# Editing a nanobody against a DUF2218 protein

A methionine sits at the very start of the target's chain, offering a flexible, oily side chain beside a run of strands rich in alanine, serine and threonine. The target is a DUF2218 domain-containing protein from Fulvimarina, and the binder is a nanobody. Every structure and binding outcome here comes from computation, with nothing measured at the bench.

Target sequence: MPASSTTFQTENATRYKQAMAKHFGHKIPVEETESAAVLGFEIGSGTIAITGDGLALTASSASADDLATIEDVLERHLERFAFREEFPKLHWQRAEAGEEG

Starting nanobody: EVQLAESGGGLVEPGGSLRLSCAASGRISVIAYMGWGRQAPGKQRELVATIFVGDFTLYVDSVKGRFTISRDNAKNTVYLQMNSLKPEDTAVYYCNALWLGSDGTLRNSWGQGTQVTVSS

Backbone model:
Amino acid sequence: MPASSTTFQTENATRYKQAMAKHFGHKIPVEETESAAVLGFEIGSGTIAITGDGLALTASSASADDLATIEDVLERHLERFAFREEFPKLHWQRAEAGEEG
Amino acid sequence: EVQLAESGGGLVEPGGSLRLSCAASGRISVIAYMGWGRQAPGKQRELVATIFVGDFTLYVDSVKGRFTISRDNAKNTVYLQMNSLKPEDTAVYYCNALWLGSDGTLRNSWGQGTQVTVSS
């Protein structure tokens, strides 16, 4: 299934993850842990995870068009919450195939 | 480092039903989706059914209306109810998860597989 990920370096990762999870939780299903949130879109899945130096964002969907839609939704919302710092255009990379288990 | 354990496979007559289960364990940060794939002899593995957060589901066309995927988030467990089974459904069925590691990388895990055989 098509998937992609990107990162955003910030000291405010917890604040942004919480803000995004709260915002989306009023509109769509959200499952949240201390370090991550998973957003249930009708067209696929989005995730926001706290990392050692910021955030990781992921998107997954059955089609490339829907994948790009989720990427755009995640990026535009993070940009709004990060209004007090410089926000670069994020570079989304397709998930590498890997087998564990 | 997610481990996936499948169960529920077996031998069944055409038109019959089976229910597969898969439990995920290990250090799981965030699961983007869980699902089932299958591999018939001499063929490549194909995704069969996927369930996302919010219980949105996707199916390959050949199983729509016959197979139902569901989950129990409290147990990190996914199920595949297979009805109206056909000989062409014969395959090894693998549990699948796409999950996010603590380092922010997407990881794709597959179980060891459970055999489903549909034969008269």
């Amino acid at each position: 299934m098509p998937a992609s990920s990107t990162t955003f370096q910030t000291e405010n990762a917890t604040r942004y993850k919480q803000a995004m999870a709260k915002h989306f939780g009023h509109k769509i299903p959200v499952e949240e842990t201390e370090s991550a949130a998973v957003l249930g879109f009708e067209i696929g899945s989005g995730t926001i995870a706290i990392t050692g130096d910021g955030l990781a964002l992921t998107a997954s969907s059955a089609s490339a068009d829907d994948l790009a839609t989720i990427e755009d939704v995640l990026e535009r919302h993070l940009e709004r919450f990060a209004f007090r710092e410089e926000f670069p255009k994020l570079h989304w990379q397709r998930a590498e195939a890997g087998e564990e288990g | 480092e997610v481990q996936l354990a499948e169960s529920g496979g077996g031998l069944v007559e055409p038109g019959g039903s089976l229910r597969l289960s898969c439990a995920a364990s290990g250090r799981i940060s965030v699961i983007a989706y869980m699902g089932w794939g299958r591999q018939a002899p001499g063929k490549q593995r194909e995704l069969v059914a996927t369930i996302f957060v919010g219980d949105f589901t996707l199916y390959v066309d050949s199983v729509k209306g016959r197979f139902t995927i569901s989950r129990d988030n409290a147990k990190n467990t996914v199920y595949l109810q297979m009805n109206s089974l056909k000989p062409e459904d014969t395959a090894v069925y693998y549990c699948n998860a796409l999950w996010l590691g603590s380092d922010g990388t997407l990881r794709n895990s597959w179980g060891q597989g459970t055999q489903v055989t549909v034969s008269s």

Residues are numbered sequentially along each chain, without an antibody numbering scheme. All edits are to the binder, and each mutant is built from and compared with the baseline, the best design so far.

In the starting model, the target's Met1 meets the binder's Tyr33 in CDR1, Thr50 and Phe52 in CDR2, and Leu47 in the framework. CDR3 lays Leu100 and Leu106 across the neighbouring strands.

## F52D and S102T

Combining F52D in CDR2 with S102T in CDR3 is predicted to destabilize the complex severely. The binder's Phe52 rests against the target's Met1, Gly44 and Ser45, while Ser102 has no lasting contact. The mutant cannot be placed reliably on the target. Trading a broad aromatic ring for a small charged group is the likelier cause, though this pair cannot separate the edits.

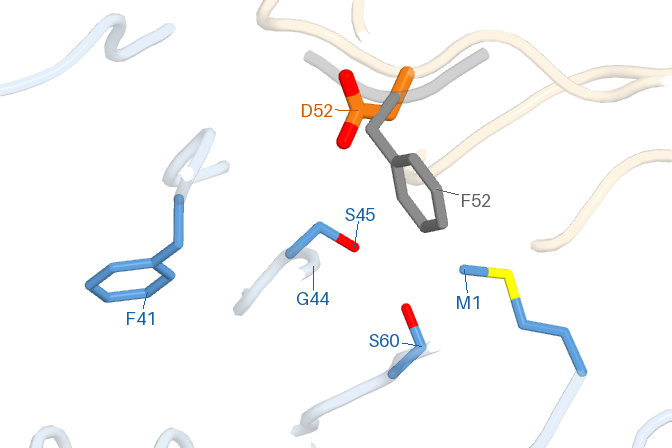
F52D near the target's Met1, Gly44 and Ser45, with the old side chain gray, the new one orange and target residues blue. Each close-up shows one of several predicted models, with close polar atoms joined by dashes; the description keeps to bonds found in a majority of the models.

## Y33F and V53H

With Y33F in CDR1 and V53H in CDR2, predicted affinity is much lower. The binder's Tyr33 lies against the target's Met1 and Ser60, and Val53 fits among its Pro29, Glu31, Val38 and Gly40. One edit removes a hydroxyl, and the other puts a larger, polar ring into a snug spot. No dependable binding mode emerges, and either edit could be responsible.

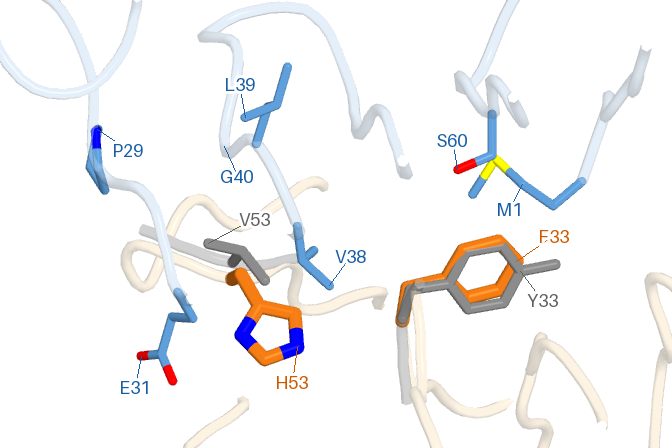
Y33F and V53H with the target's Met1, Pro29, Glu31, Val38, Gly40 and Ser60.

## F52D alone

By itself, F52D is predicted to impair binding sharply. The model again fails to settle on an arrangement, so this edit is enough to cause the damage without S102T. In the starting design, aspartate apparently cannot make up for the ring's contact with the target's Met1, Gly44 and Ser45.

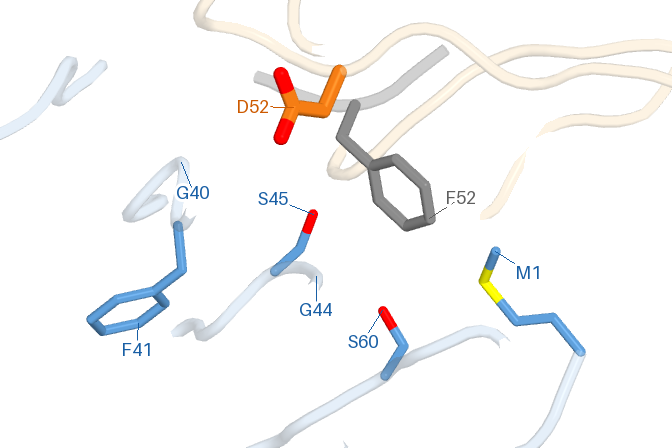
F52D with the target's Met1, Phe41, Gly44 and Ser45.

## V53Y and W99F

The modelled interaction gets far weaker with V53Y in CDR2 and W99F in CDR3. The binder's Trp99 has no regular partner on the target, whereas Val53 nestles by the target's Pro29 and Val38. Both mutants with a ring at position 53 lack a convincing placement, which suggests crowding. Each carries a second edit, however, and Trp99 could be supporting its own loop.

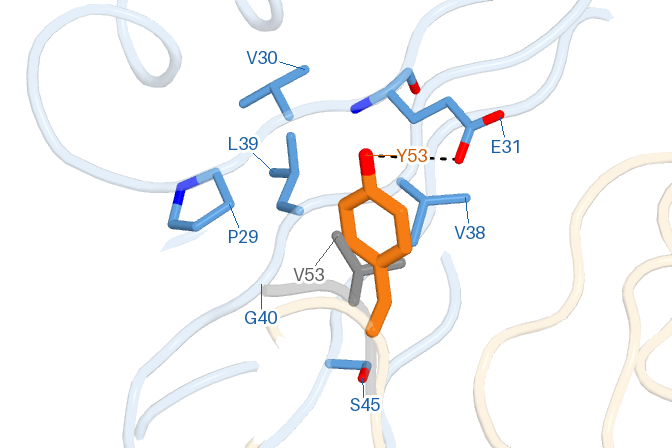
V53Y among the target's Pro29, Glu31, Val38 and Gly40.

## T50I and G104L

The mutant carrying T50I in CDR2 and G104L in CDR3 is inferior by the score. The binder's Thr50 contacts the target's Met1, and Gly104 just grazes its Thr51 and Ala56. Both edits add hydrophobic bulk, and the resulting placement is uncertain. Losing glycine might restrict the loop's shape, but the contacts do not identify a cause.

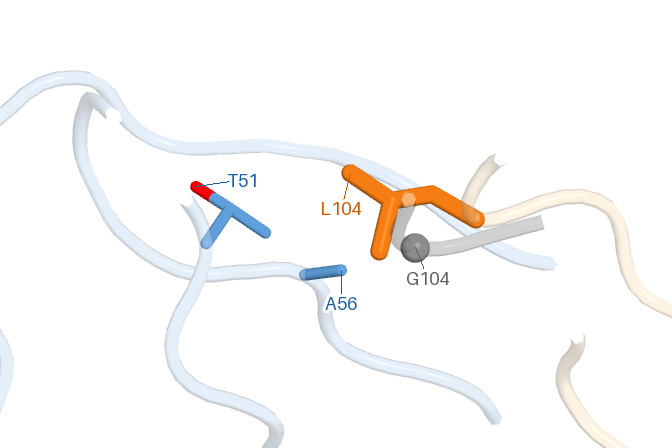
G104L beside the target's Thr51 and Ala56.

## F56N and S102T

Together, F56N in CDR2 and S102T in CDR3 leave predicted affinity essentially unchanged. The binder's Phe56 covers the target's Gly40, Phe41 and Glu42, which the smaller Asn56 only brushes. Position 102 stays clear of the target with either side chain. The ring at 56 seems dispensable despite its contacts. The starting design remains the baseline.

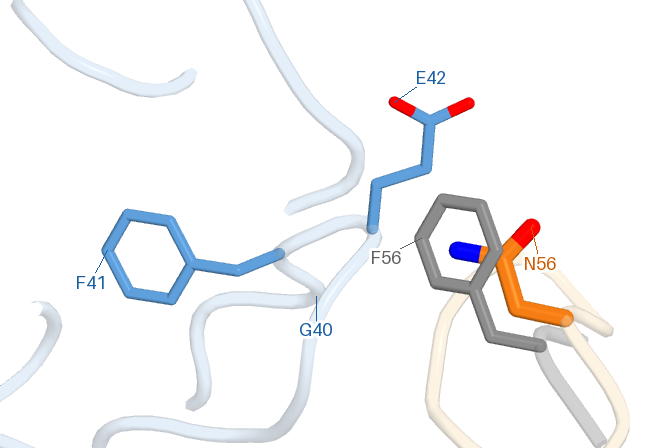
F56N next to the target's Gly40, Phe41 and Glu42.

## A32V and F56N

Pairing A32V in CDR1 with F56N is predicted to stabilize the complex. The binder's Ala32 makes a backbone hydrogen bond to the target's Ser45, whereas Val32 presses its side chain against the target's Val38 and Thr47. Asn56 only skims the target's Phe41 and Glu42. Some contacts lapse, including that of the binder's Phe52 with the target's Gly44.

Since F56N was part of a neutral pair, valine's added nonpolar contact is the more plausible source of the gain, although A32V is not tested alone. Both edits enter the baseline.

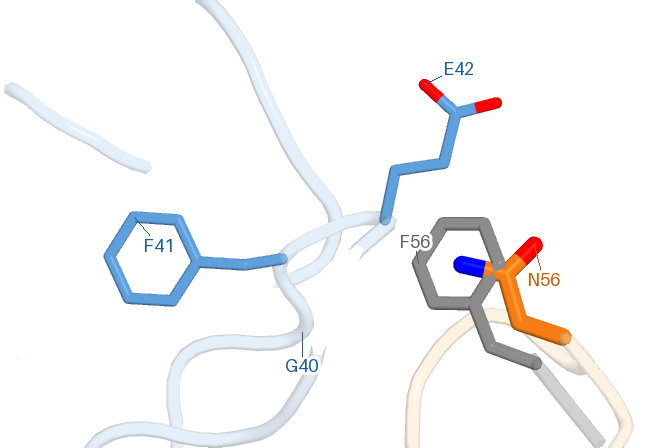
F56N with the target's Gly40, Phe41 and Glu42.

## N56Q and L106V

N56Q in CDR2 plus L106V in CDR3 is predicted to impair binding badly. The binder's Asn56 has only glancing contacts, but Leu106 sits against the target's Thr58. Valine is shorter and branches closer to the backbone, so it may not reach the strand. That remains a guess, given the second edit and the lack of a trustworthy model of the mutant complex.

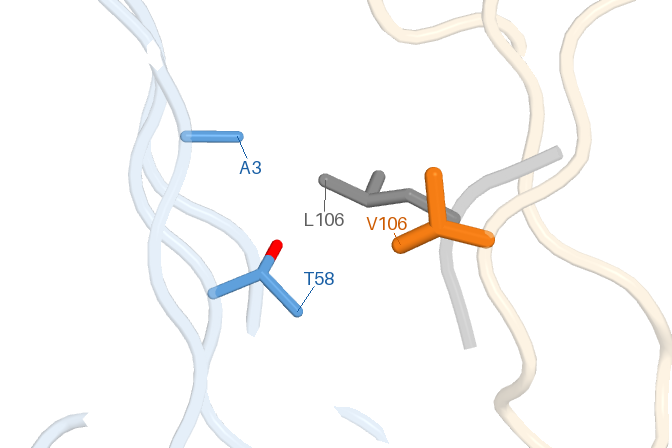
L106V near the target's Ala3 and Thr58, with the mutant laid onto the baseline's pose.

## S29L and S102T

Predicted affinity is higher with S29L in CDR1 and S102T in CDR3. The binder's Ser29 has no stable contact, but Leu29 reaches the target's Ala49, a small nonpolar residue that a leucine can readily cover. Thr102 gives up serine's faint contact with the target's Ile50.

The binder also shifts. Its Val30 moves from the target's Val38 to Ala36, and the target's Glu31 gains a salt bridge with binder Arg71 and a hydrogen bond with the backbone of binder Gly54. Leu29 looks like the main contributor, though it is not isolated. Both edits carry forward.

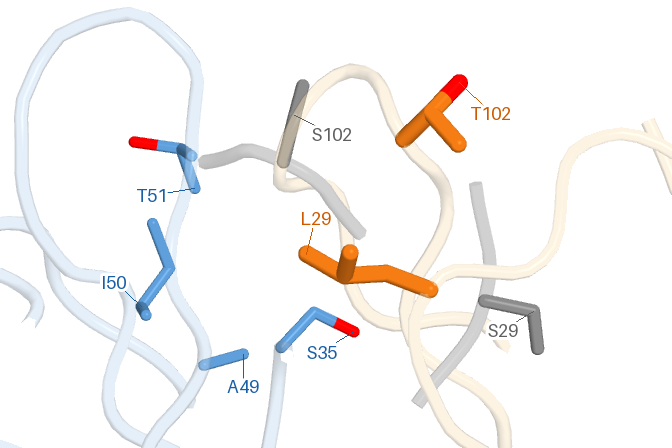
S29L and S102T near the target's Ser35, Ala49, Ile50 and Thr51, with the old binder laid onto the new pose.

## L100Q and L106R

Two CDR3 edits, L100Q and L106R, make the modelled interaction much weaker. Both leucines contact the target's Thr58. Leu106 also spans the target's Ala3, Ser4, Ser5 and Ala95, and its backbone hydrogen-bonds to that of the target's Glu96. The mutant finds no well-defined position. Polar and charged groups are probably costly to bury here, since they must shed water to do so.

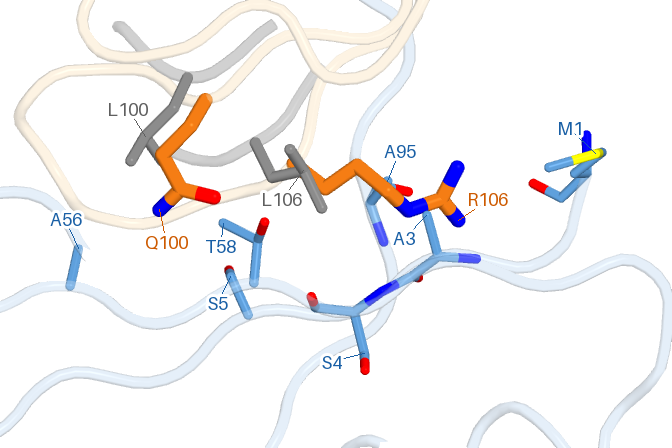
L100Q and L106R around the target's Ala3, Ser5, Thr58 and Ala95, with the mutant laid onto the baseline's pose.

## L29N and L100S

By the score, the mutant with L29N in CDR1 and L100S in CDR3 is far inferior. The binder's Leu29 covers the target's Ala49, and Leu100 covers its Thr58. With polar residues at both positions, the docking becomes unreliable. The edits share the blame, but the result fits a strand surface that prefers hydrocarbon side chains.

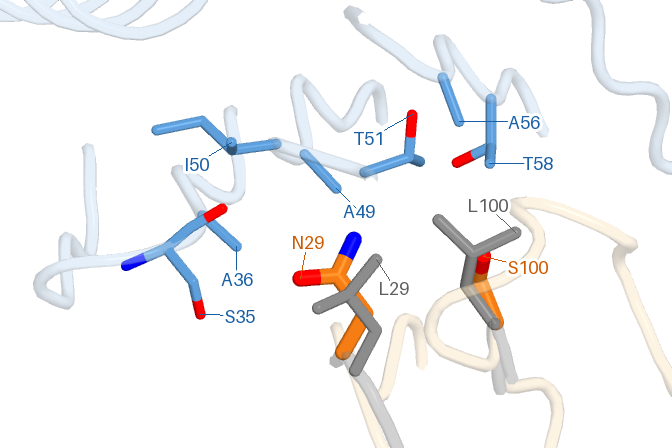
L29N and L100S near the target's Ala49, Ala56 and Thr58, with the mutant laid onto the baseline's pose.

## R107Q and S109Y

R107Q and S109Y, both in CDR3, are predicted to destabilize the complex greatly. The binder's Arg107 and Ser109 lie against Gly98 in the target's tail, and Ser109 hydrogen-bonds to the backbone of the target's Glu99. Neither replacement keeps a consistent contact. The binder shifts, and its Leu29 leaves the target's Ala49. Losing a positive charge near this acidic tail may matter, as may tyrosine's bulk.

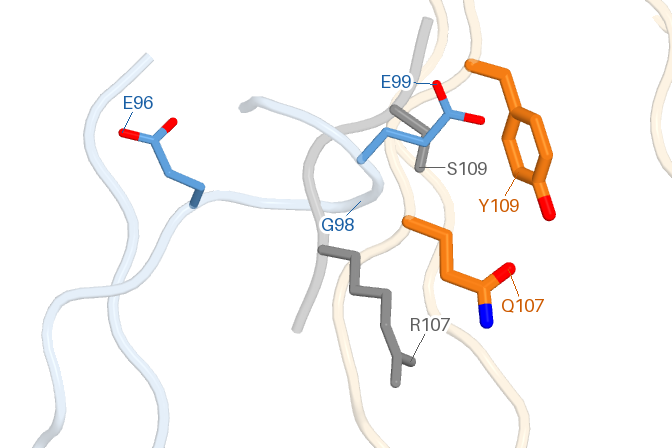
R107Q and S109Y beside the target's Glu96, Gly98 and Glu99.

## S109L

S109L in CDR3 lowers predicted affinity. Leucine touches the target's Glu99 but has no hydroxyl to keep serine's hydrogen bond to that backbone. The binder's Asn108 picks up a backbone bond there and its Arg45 pairs with the target's Glu100, while its Gly54 loses the bond to the target's Glu31. On balance, a small polar residue seems to suit position 109.

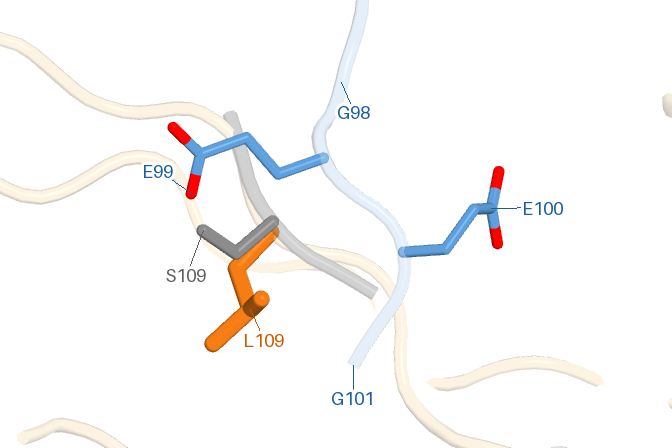
S109L along the target's Gly98, Glu99, Glu100 and Gly101.

## L58I

L58I in CDR2 makes no real difference to the modelled interaction. Neither side chain stays in contact with the target, and the swap preserves size and hydrophobicity. The baseline keeps leucine.

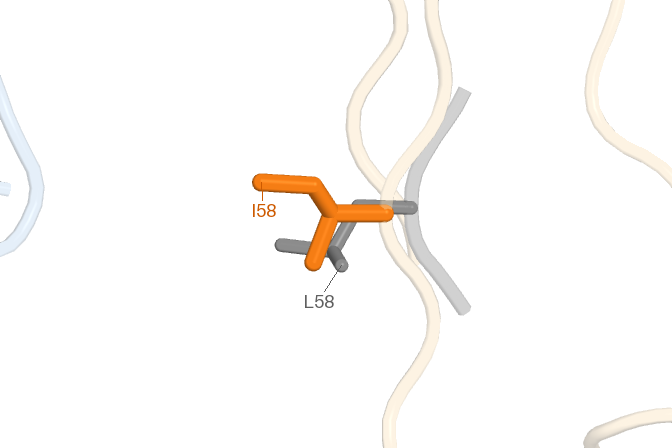
L58I, with no target residue close enough to be drawn.

## L106Y

The single CDR3 edit L106Y is predicted to impair binding heavily. Leucine fits among the target's Ala3, Ser4, Ser5, Thr58 and Ala95, whereas the tyrosine mutant yields no credible binding mode. A rigid ring may be too large for this spot. Together with the valine and arginine mutants, this suggests that position 106 needs leucine's shape as well as its hydrophobicity.

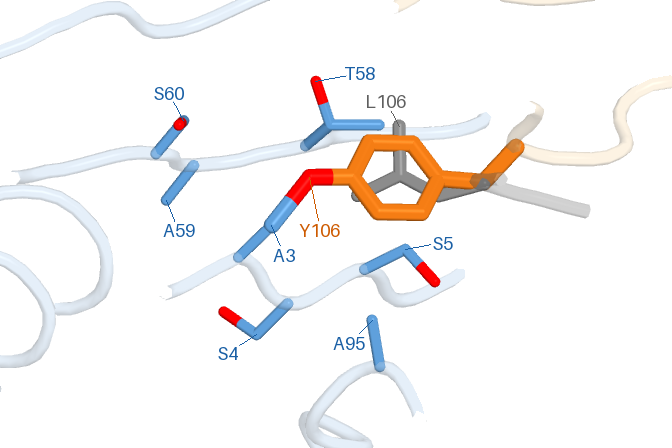
L106Y among the target's Ala3, Ser4, Ser5, Thr58 and Ala95.

## F52D on the current baseline

Made on the baseline that carries S29L, A32V, F56N and S102T, F52D is predicted to improve binding. By now the binder's Phe52 contacts only the target's Met1. Asp52 keeps that contact and hydrogen-bonds to the target's Ser45 and Ser60, whose hydroxyls are natural partners for a carboxylate.

The binder repositions, bringing its Val32 to the target's Thr58, Tyr33 to Ala3 and Thr50 to Met1, while its Val53 and Gly54 let go of the target's Glu31. The same edit fared very poorly in the starting design, so the intervening edits presumably make this arrangement accessible. F52D joins the baseline.

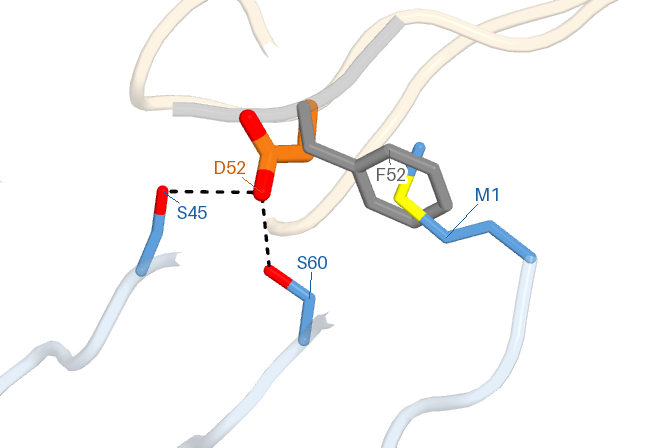
F52D with the target's Met1, Ser45 and Ser60, with the old binder laid onto the new pose.

## D52Y and L58M

The modelled interaction gets weaker with D52Y and L58M, both in CDR2. Tyr52 loses aspartate's hydrogen bonds and only grazes the target's Ser45. The binder's Leu58 has come to rest on the target's Met1, but Met58 does not hold that contact. The binder moves, undoing the latest contacts of its Val32, Tyr33 and Thr50. Losing the bonds to the serines is a plausible cause, though L58M may contribute.

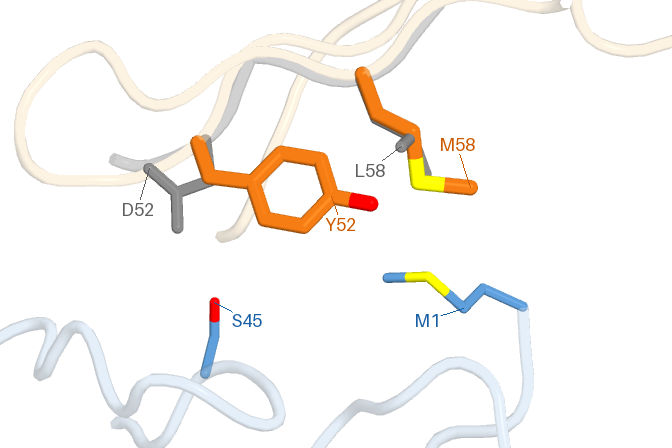
D52Y and L58M near the target's Met1 and Ser45, with the old binder laid onto the new pose.

## L58I and G104E

With L58I in CDR2 and G104E in CDR3, predicted affinity is lower. Ile58 keeps the target's Met1 and adds its Ala62. Where glycine made only light contact, Glu104 lies against the target's Thr7 and Thr51 and hydrogen-bonds to the latter, but it also comes close to the target's negatively charged Asp53. The binder's Asp52 loses its close fit against the target's Ser60, and Leu100 leaves the target's Thr58. Repulsion and disturbed packing may outweigh the new contacts, though neither edit is isolated on this baseline.

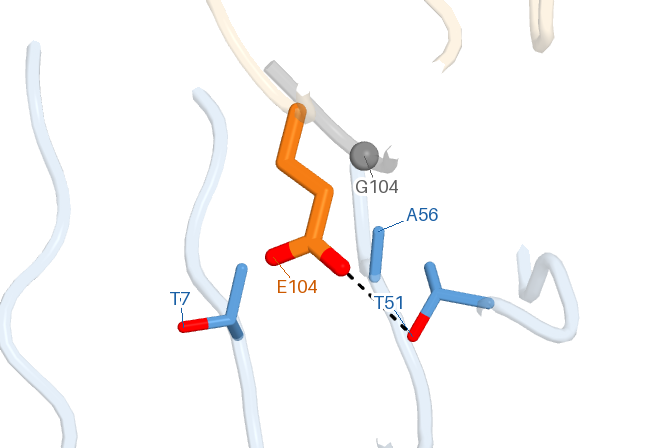
G104E beside the target's Thr7, Thr51 and Ala56.

## The final design and what the target wants

The best design carries S29L, A32V, F52D, F56N and S102T. Its predicted binding is far stronger than that of the starting nanobody, and its interface is modelled with confidence.

Final nanobody: EVQLAESGGGLVEPGGSLRLSCAASGRILVIVYMGWGRQAPGKQRELVATIDVGDNTLYVDSVKGRFTISRDNAKNTVYLQMNSLKPEDTAVYYCNALWLGTDGTLRNSWGQGTQVTVSS

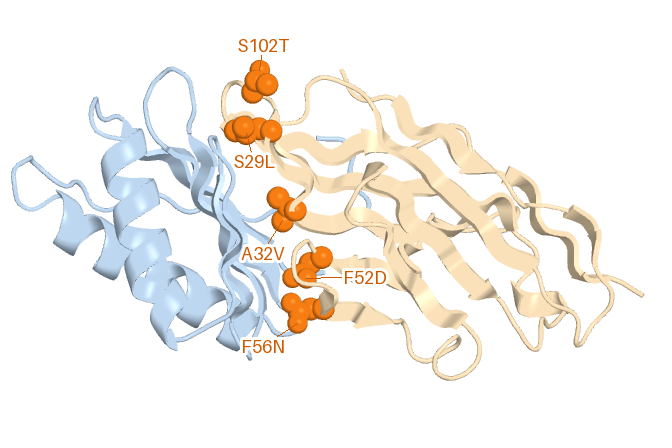
The whole final complex, with the target pale blue, the binder pale orange and the side chains that differ from the start as orange spheres.

The predictions favor medium-sized aliphatic side chains over the target's strands. The binder's Leu29 covers the target's Ala49, Val30 meets Thr47, Val32 and Leu100 share Thr58, Val53 meets Val38, and Leu106 rests on Ser5. The target's Met1 is surrounded by the binder's Tyr33, Thr50, Asp52 and Leu58.

Polar groups are favored where they have specific partners. The binder's Asp52 bonds to the target's Ser45 and Ser60, and its Asn56 and Gly54 backbone also bond to Ser45. That aspartate is predicted to help only with the other edits in place. Along the target's acidic tail, the binder's Asn108 supplies hydrogen bonds, and keeping Arg107 and Ser109 is favored.

The models argue against replacing Leu106, putting polar residues at binder positions 29 and 100, using rings at 53 or bulk at 109, and replacing Gly104, especially with an acid near the target's Asp53. Most of these cautions rest on paired edits, and the firmest are those against L106Y and S109L, each tested alone.